# Designing a minibinder for a bacterial nucleotidyltransferase family protein

Target sequence: MPTIADVYRALNAMVAEEVVEKYAVCGGTAALFYADTLRTYDIDIFVLLEQKGFLIDIGPVYRWAESRGYEVHREHLLIHSVPVQVLDAGAGLELEAVQDANQLDYDGVPVPVVRPEYLALLYAKAGGRQRIARAVDLVETVDFDKKLTNDLVEKYQLHAAWQKIELAREVE

Starting binder: MEEFTKEEVLEIAKKNAKEGRIVLLKLPIKGDPNVYIVFVSEKGLKIKTKDGEKYLDVSEFLKQ

Folding the sequences together gives this model.
């Protein structure tokens, strides 16, 4: 019977077969690697392709999935019946998040996962009460690399986003 | 700079859908920063709005 670990084995095979250069788990599933938080039913991944710009052809990923007998439903791949959404990480904070991902373990399978510092800033950049709450939870649960966080805030001009997190944490 | 009209983004989406490509688009749209076309395939497209994400069937999108 397929397991969630088999999904990650398939995604690792996708990289090994050079369908994408890299991937990293992001979104709610990434947060679950670090903190006991709300469940999610699908896996979001950033993918890095050699393409650049505002338009990225992800047809090769979908053809790979279909060649493996995985179904495709709209924007989701159904890998062992688990919905997987492919997101672009071609530039900026998202690109760095993929390149600097943690290599974590899921039932003996190595999984690249976006680091908590990037997740929190990505949540704050996207905005909304729920996303800010998720970012606050990460900051309060995980031992953040303060230098990395500050460097990212400066590099990507995320002061307003970071301030949302700080304000939500403070009682004044 | 690098802002697009809704018509320009829709034409990019239509062209790629007609050519059978599956693409991700993240194009800044003039005058409506809360509407993006984020996924395009020959079967349909997904748009992101302030109210969430919506999938549109290709038959409704590619009318002449």
């Amino acid at each position: 019977m397929p397991t969630i670990a088999d999904v990650y084995r398939a995604l690792n095979a996708m990289v090994a077969e050079e369908v994408v250069e890299k991937y990293a788990v992001c979104g709610g599933t990434a947060a679950l690697f670090y903190a006991d938080t709300l469940r999610t039913y699908d896996i979001d991944i950033f993918v890095l392709l050699e393409q650049k710009g505002f338009l990225i052809d992800i047809g090769p990923v979908y053809r790979w999935a279909e060649s493996r007998g995985y179904e495709v439903h709209r924007e989701h791949l159904l890998i062992h019946s688990v919905p997987v959404q492919v997101l672009d990480a071609g530039a900026g904070l998202e690109l760095e998040a993929v390149q600097d991902a943690n290599q974590l373990d899921y039932d003996g399978v190595p999984v690249p996962v976006v680091r908590p510092e990037y997740l929190a800033l990505l949540y704050a950049k996207a905005g909304g009460r729920q996303r800010i709450a998720r970012a606050v939870d990460l900051v309060e649960t995980v031992d953040f690399d303060k230098k990395l966080t500050n460097d990212l805030v400066e590099k990507y001009q995320l002061h307003a986003a970071w301030q949302k997190i700080e304000l939500a944490r403070e009682v004044e | 700079m690098e802002e697009f009209t809704k018509e320009e983004v829709l034409e990019i989406a239509k062209k790629n859908a007609k050519e059978g490509r599956i693409v991700l688009l993240k194009l800044p749209i003039k005058g409506d920063p809360n509407v993006y076309i984020v996924f395009v395939s020959e079967k349909g497209l997904k748009i992101k709005t302030k109210d969430g994400e919506k999938y549109l069937d290709v038959s409704e999108f590619l009318k002449q």

All structures and binding effects described here are computed, not measured.

## Variant 1

Problem: After I22F and V23L, how well is the binder predicted to bind?

Solution: Probably far less well, so the starting design remains the reference. Binder I22 packs against target I58 and Y62, and binder V23 against target L55, I56 and D57. The variant has no reliable pose, perhaps because larger side chains crowd this patch.

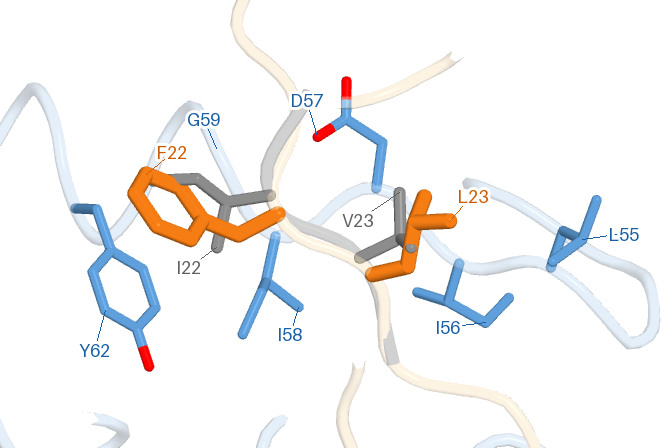
I22F and V23L beside target L55 to G59 and Y62, with old side chains gray, new ones orange and target residues blue. Each close-up shows one of several predicted models, with close polar atoms joined by dashes; the text follows the consensus of the predictions, so the two can differ.

## Variant 2

Problem: Do N16L and K46L leave predicted affinity intact?

Solution: It actually increases, and this variant becomes the reference. In the binder's first helix, L16 packs against target L55, which asparagine only grazes. Binder L46 still touches target E75 but gives up lysine's salt bridge to it and hydrogen bond to target Q85. Better hydrophobic burial may outweigh those losses.

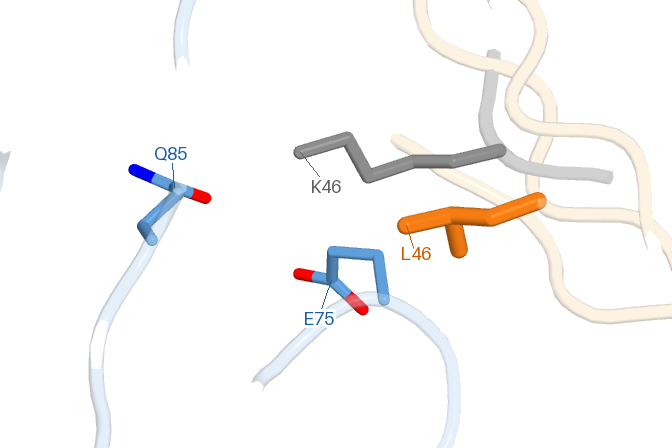
K46L beside target E75 and Q85.

## Variant 3

Problem: Is predicted binding diminished in the K26M, L27I variant?

Solution: Yes, greatly, and the reference stands. In the binder's first strand, position 26 loses its backbone hydrogen bond to target F54, its packing against target I56 and its salt bridge to target D88. Position 27 also leaves target F54, suggesting that this end of the strand peels away.

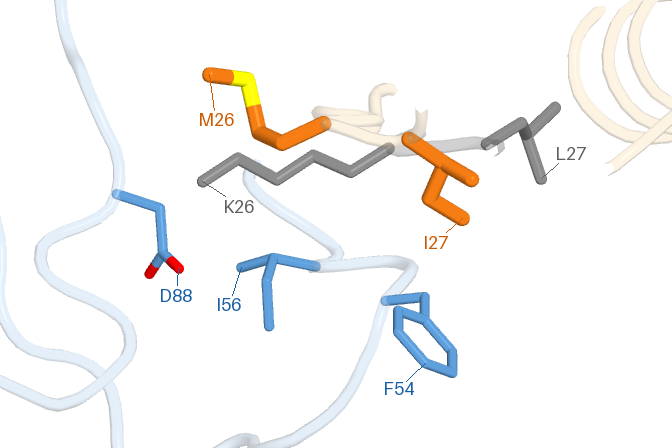
K26M and L27I beside target F54, I56 and D88.

## Variant 4

Problem: Identify the impact of P28M and L45I on predicted binding strength.

Solution: It increases greatly, giving a new reference. Binder loop residue 28 stops touching target F54, and strand residue 45 makes no lasting contact in either form. Binder E2 and I12 gain packing against that phenylalanine, so the benefit may be indirect.

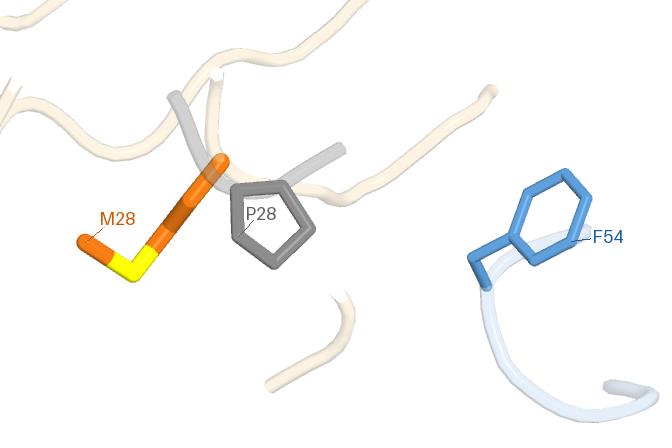
P28M near target F54.

## Variant 5

Problem: How well is the binder expected to bind with R21Y and I45V?

Solution: Probably far less well, so neither is kept. Binder R21 only brushes target L55 and D57, while Y21 and both forms of position 45 lack lasting contacts. The contacts do not explain so large a drop.

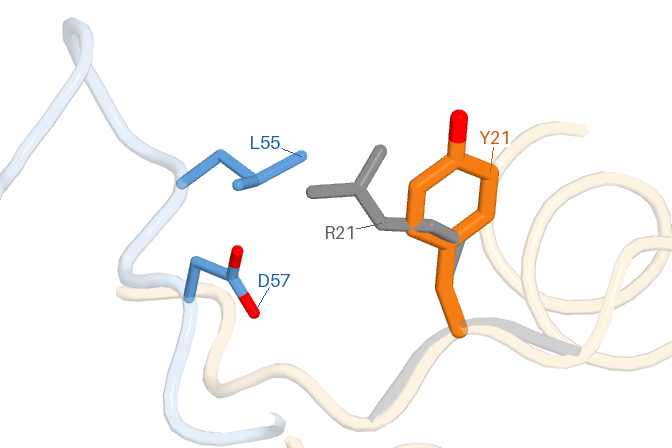
R21Y near target L55 and D57.

## Variant 6

Problem: Does predicted affinity stay intact with V35I and G44S?

Solution: Yes, it is about the same, and the reference stays. Binder loop position 35 remains off the interface, and S44 just grazes target R74. New contacts elsewhere, including a salt bridge from binder D57 to target R74, bring no clear benefit.

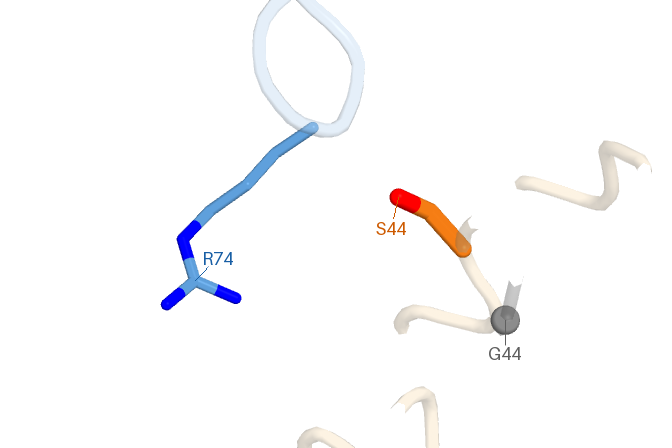
G44S near target R74.

## Variant 7

Problem: Do V23M and L25F diminish predicted binding?

Solution: Yes, sharply, and both are discarded. Binder M23 reaches beyond target L55 to I56 and D57, while F25 keeps leucine's contacts with target F54 and L55. However, binder I12 loses target F54 and binder L24 loses its packing against target I56. Extra bulk on the first strand may displace its neighbors.

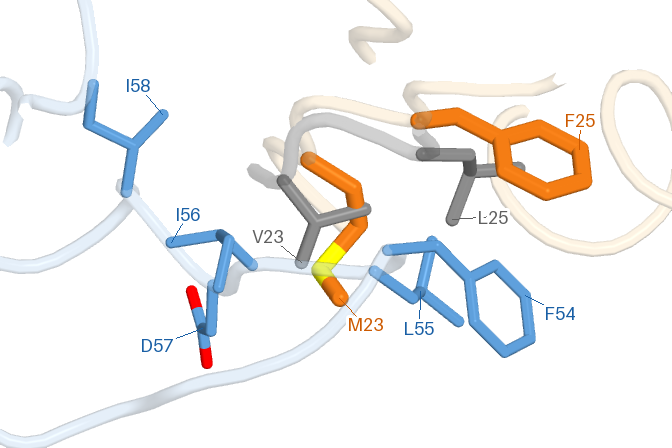
V23M and L25F beside target F54 to I58.

## Variant 8

Problem: Identify the effect of K26Y and Y55Q on modelled binding strength.

Solution: It decreases greatly, leaving the reference unchanged. Binder Y26 keeps the backbone bond to target F54 but cannot form lysine's salt bridge with target D88. Binder Q55 only skims target R74, against which the tyrosine ring packs. Either loss could matter.

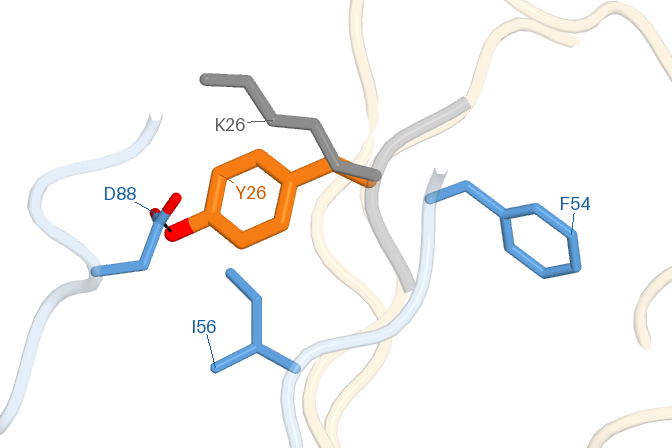
K26Y beside target F54, I56 and D88.

## Variant 9

Problem: After I12Y and L25Q, how well is the binder predicted to bind?

Solution: Probably much less well, so the reference holds. Binder helix residue 12 loses target F54, and Q25 sets a polar amide against target F54 and L55. Binder F4 and L16 also lose their hold on this pair, suggesting a disrupted hydrophobic cluster.

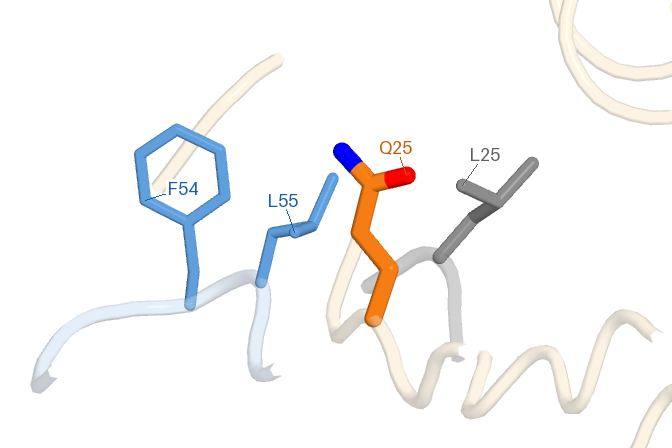
L25Q beside target F54 and L55.

## Variant 10

Problem: Do E2K and L27Y leave computed affinity intact?

Solution: No, it drops, and neither is kept. Binder K2 scarcely reaches target F54, against which E2 packs, while Y27 keeps leucine's contact there. Binder I22 and L24 lose packing against target I58 and I56, respectively, hinting at a shifted strand.

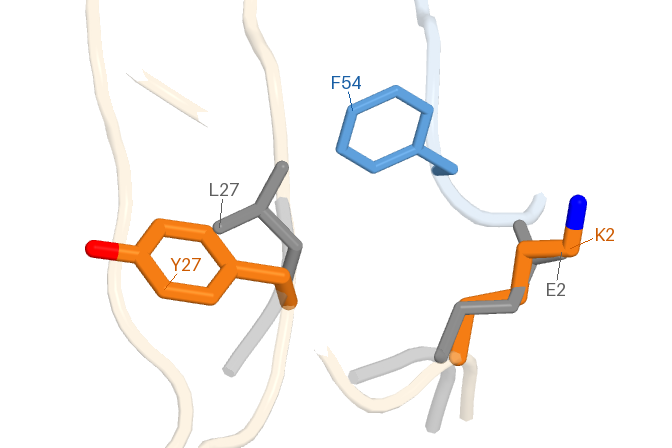
L27Y and E2K beside target F54.

## Variant 11

Problem: Is predicted binding diminished in the L25G, Y55Q variant?

Solution: Yes, severely, and the reference stands. No dependable pose emerges. Glycine removes the binder side chain covering target F54 and L55, and glutamine removes the ring against target R74. Variant 8 retains a pose with Y55Q, making L25G the likelier cause of its loss.

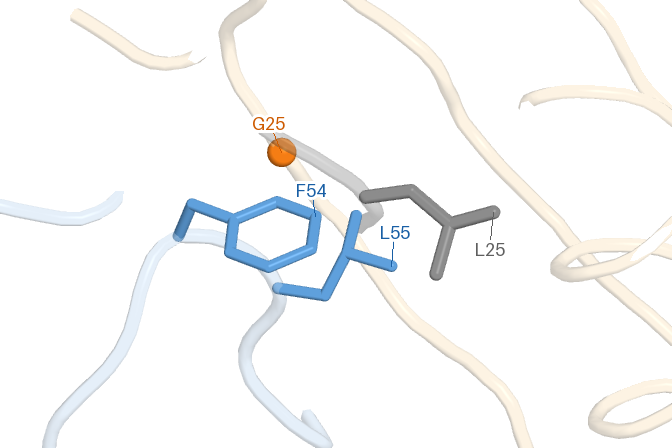
L25G beside target F54 and L55.

## Variant 12

Problem: Identify the impact of F4L and F39N on predicted binding strength.

Solution: It falls steeply, so both are discarded. Binder F4 packs against target F54, and F39, on the second strand, spans target I58, Y62, R74 and E75. The variant's placement is uncertain; a small, polar asparagine is probably a poor match for that broad surface, though F4L may contribute.

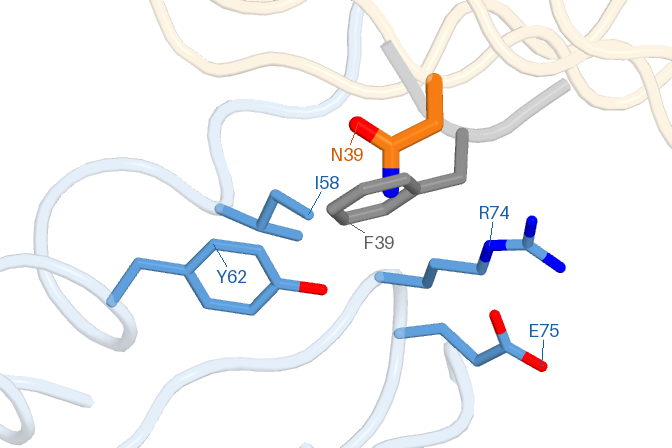
F39N beside target I58, Y62, R74 and E75.

## Variant 13

Problem: How well is the binder expected to bind with G44S and V58I?

Solution: Probably better, and this becomes the reference. Binder S44 grazes target R74, while helix position 58 stays off the interface. Binder L46 gains packing against target R74, and binder K50 a salt bridge to target E94. G44S brings no gain in variant 6, so V58I may help indirectly, alone or with the serine.

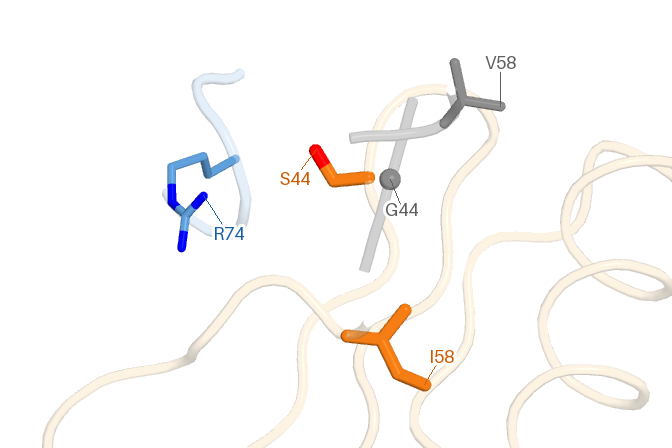
G44S and V58I, with target R74.

## Variant 14

Problem: Does predicted affinity stay intact with E2K and I22P?

Solution: No, it plunges, and the reference stays. The variant has no trustworthy pose. Binder I22 makes backbone hydrogen bonds with target I58 and G59, and proline lacks the amide hydrogen such pairing can require. E2K permits a pose in variant 10, which points toward the proline.

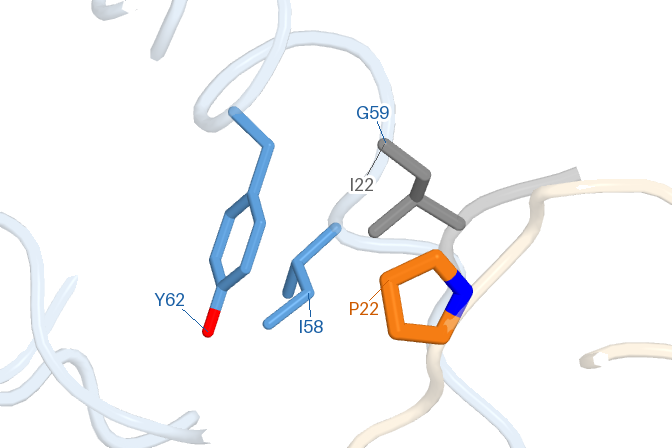
I22P beside target I58, G59 and Y62.

## Variant 15

Problem: Do F39Y and K50L diminish modelled binding?

Solution: No, it is about the same, and the reference is retained. Binder Y39 keeps phenylalanine's packing and adds a hydrogen bond to the backbone of target R74. Binder L50 loses both the salt bridge to target E94 and a like-charge encounter with target K125. These effects may cancel.

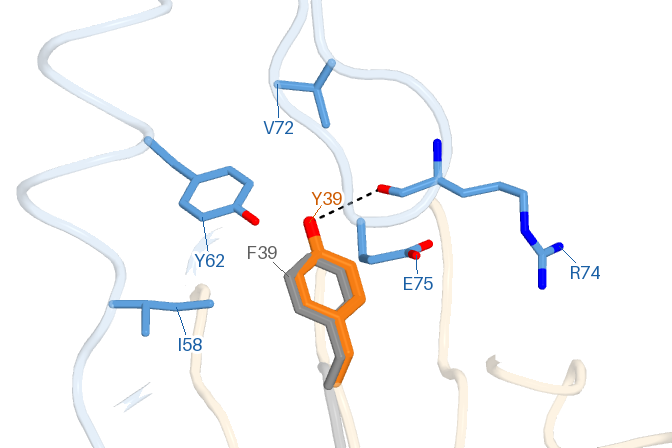
F39Y beside target I58, Y62, V72, R74 and E75.

## Variant 16

Problem: Identify the effect of L16K and L24Q on predicted binding strength.

Solution: It decreases greatly, so neither is kept. Binder K16 still touches target L55 but brings charge to a hydrophobic patch. Binder Q24 gains hydrogen bonds to the backbone of target V86 and D88, yet stops packing against target I56. The new bonds apparently cannot repay the lost nonpolar burial.

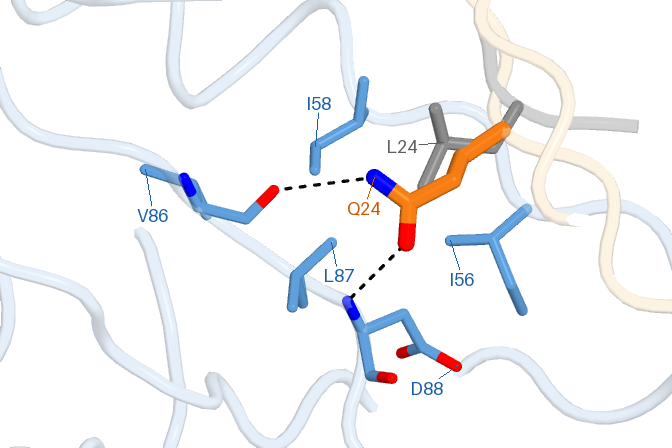
L24Q beside target I56, I58 and V86 to D88.

## Variant 17

Problem: After R21K and I22V, how well is the binder predicted to bind?

Solution: Probably about as well, and the reference stays. Binder K21 loses only faint contacts with target L55 and D57. Binder V22, branched like isoleucine, preserves the backbone bonds and the packing against target I58 and Y62.

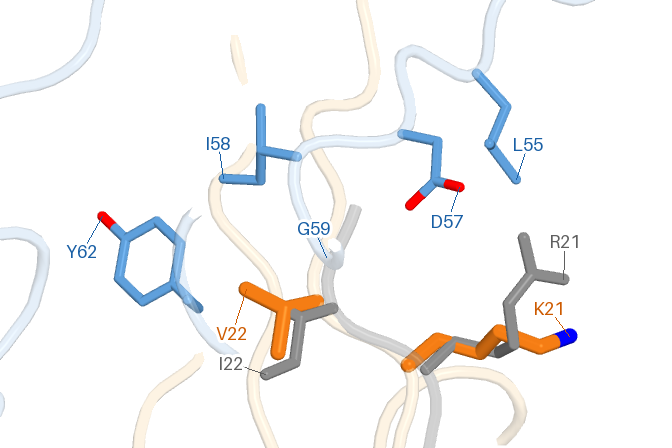
I22V and R21K near target L55, D57, I58, G59 and Y62.

## What the predictions favor

The best design is variant 13, carrying N16L, P28M, G44S, L45I, K46L and V58I. It is predicted to bind far better than the start, with a confidently modelled interface.

Final binder: MEEFTKEEVLEIAKKLAKEGRIVLLKLMIKGDPNVYIVFVSEKSILIKTKDGEKYLDISEFLKQ

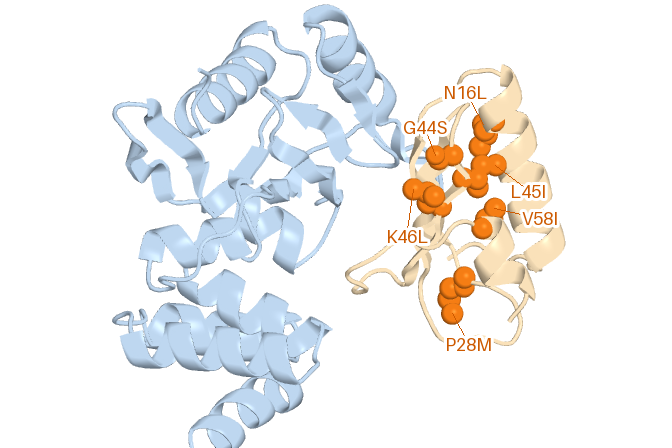
The final complex, with the target pale blue, the binder pale orange and the changed side chains as orange spheres.

Because substitutions come in pairs, individual preferences are inferences. The predictions favor backbone pairing of binder positions 22, 24 and 26 with target F54 to G59. This stretch suits isoleucine or valine at binder position 22, valine at 23, leucine at 24 and 25, and lysine at 26.

Target F54 and L55 favor nonpolar cover from binder F4, I12, L16 and L25. The surface around target Y62, R74 and E75 suits phenylalanine or tyrosine at binder position 39, supported by L46 and Y55. Binder M28, S44, I45 and I58 are worth keeping despite little direct contact.

The predictions argue against proline at binder position 22, glycine at 25, extra bulk at 22, 23 or 25, and polar replacements at 16, 24, 25 or 39.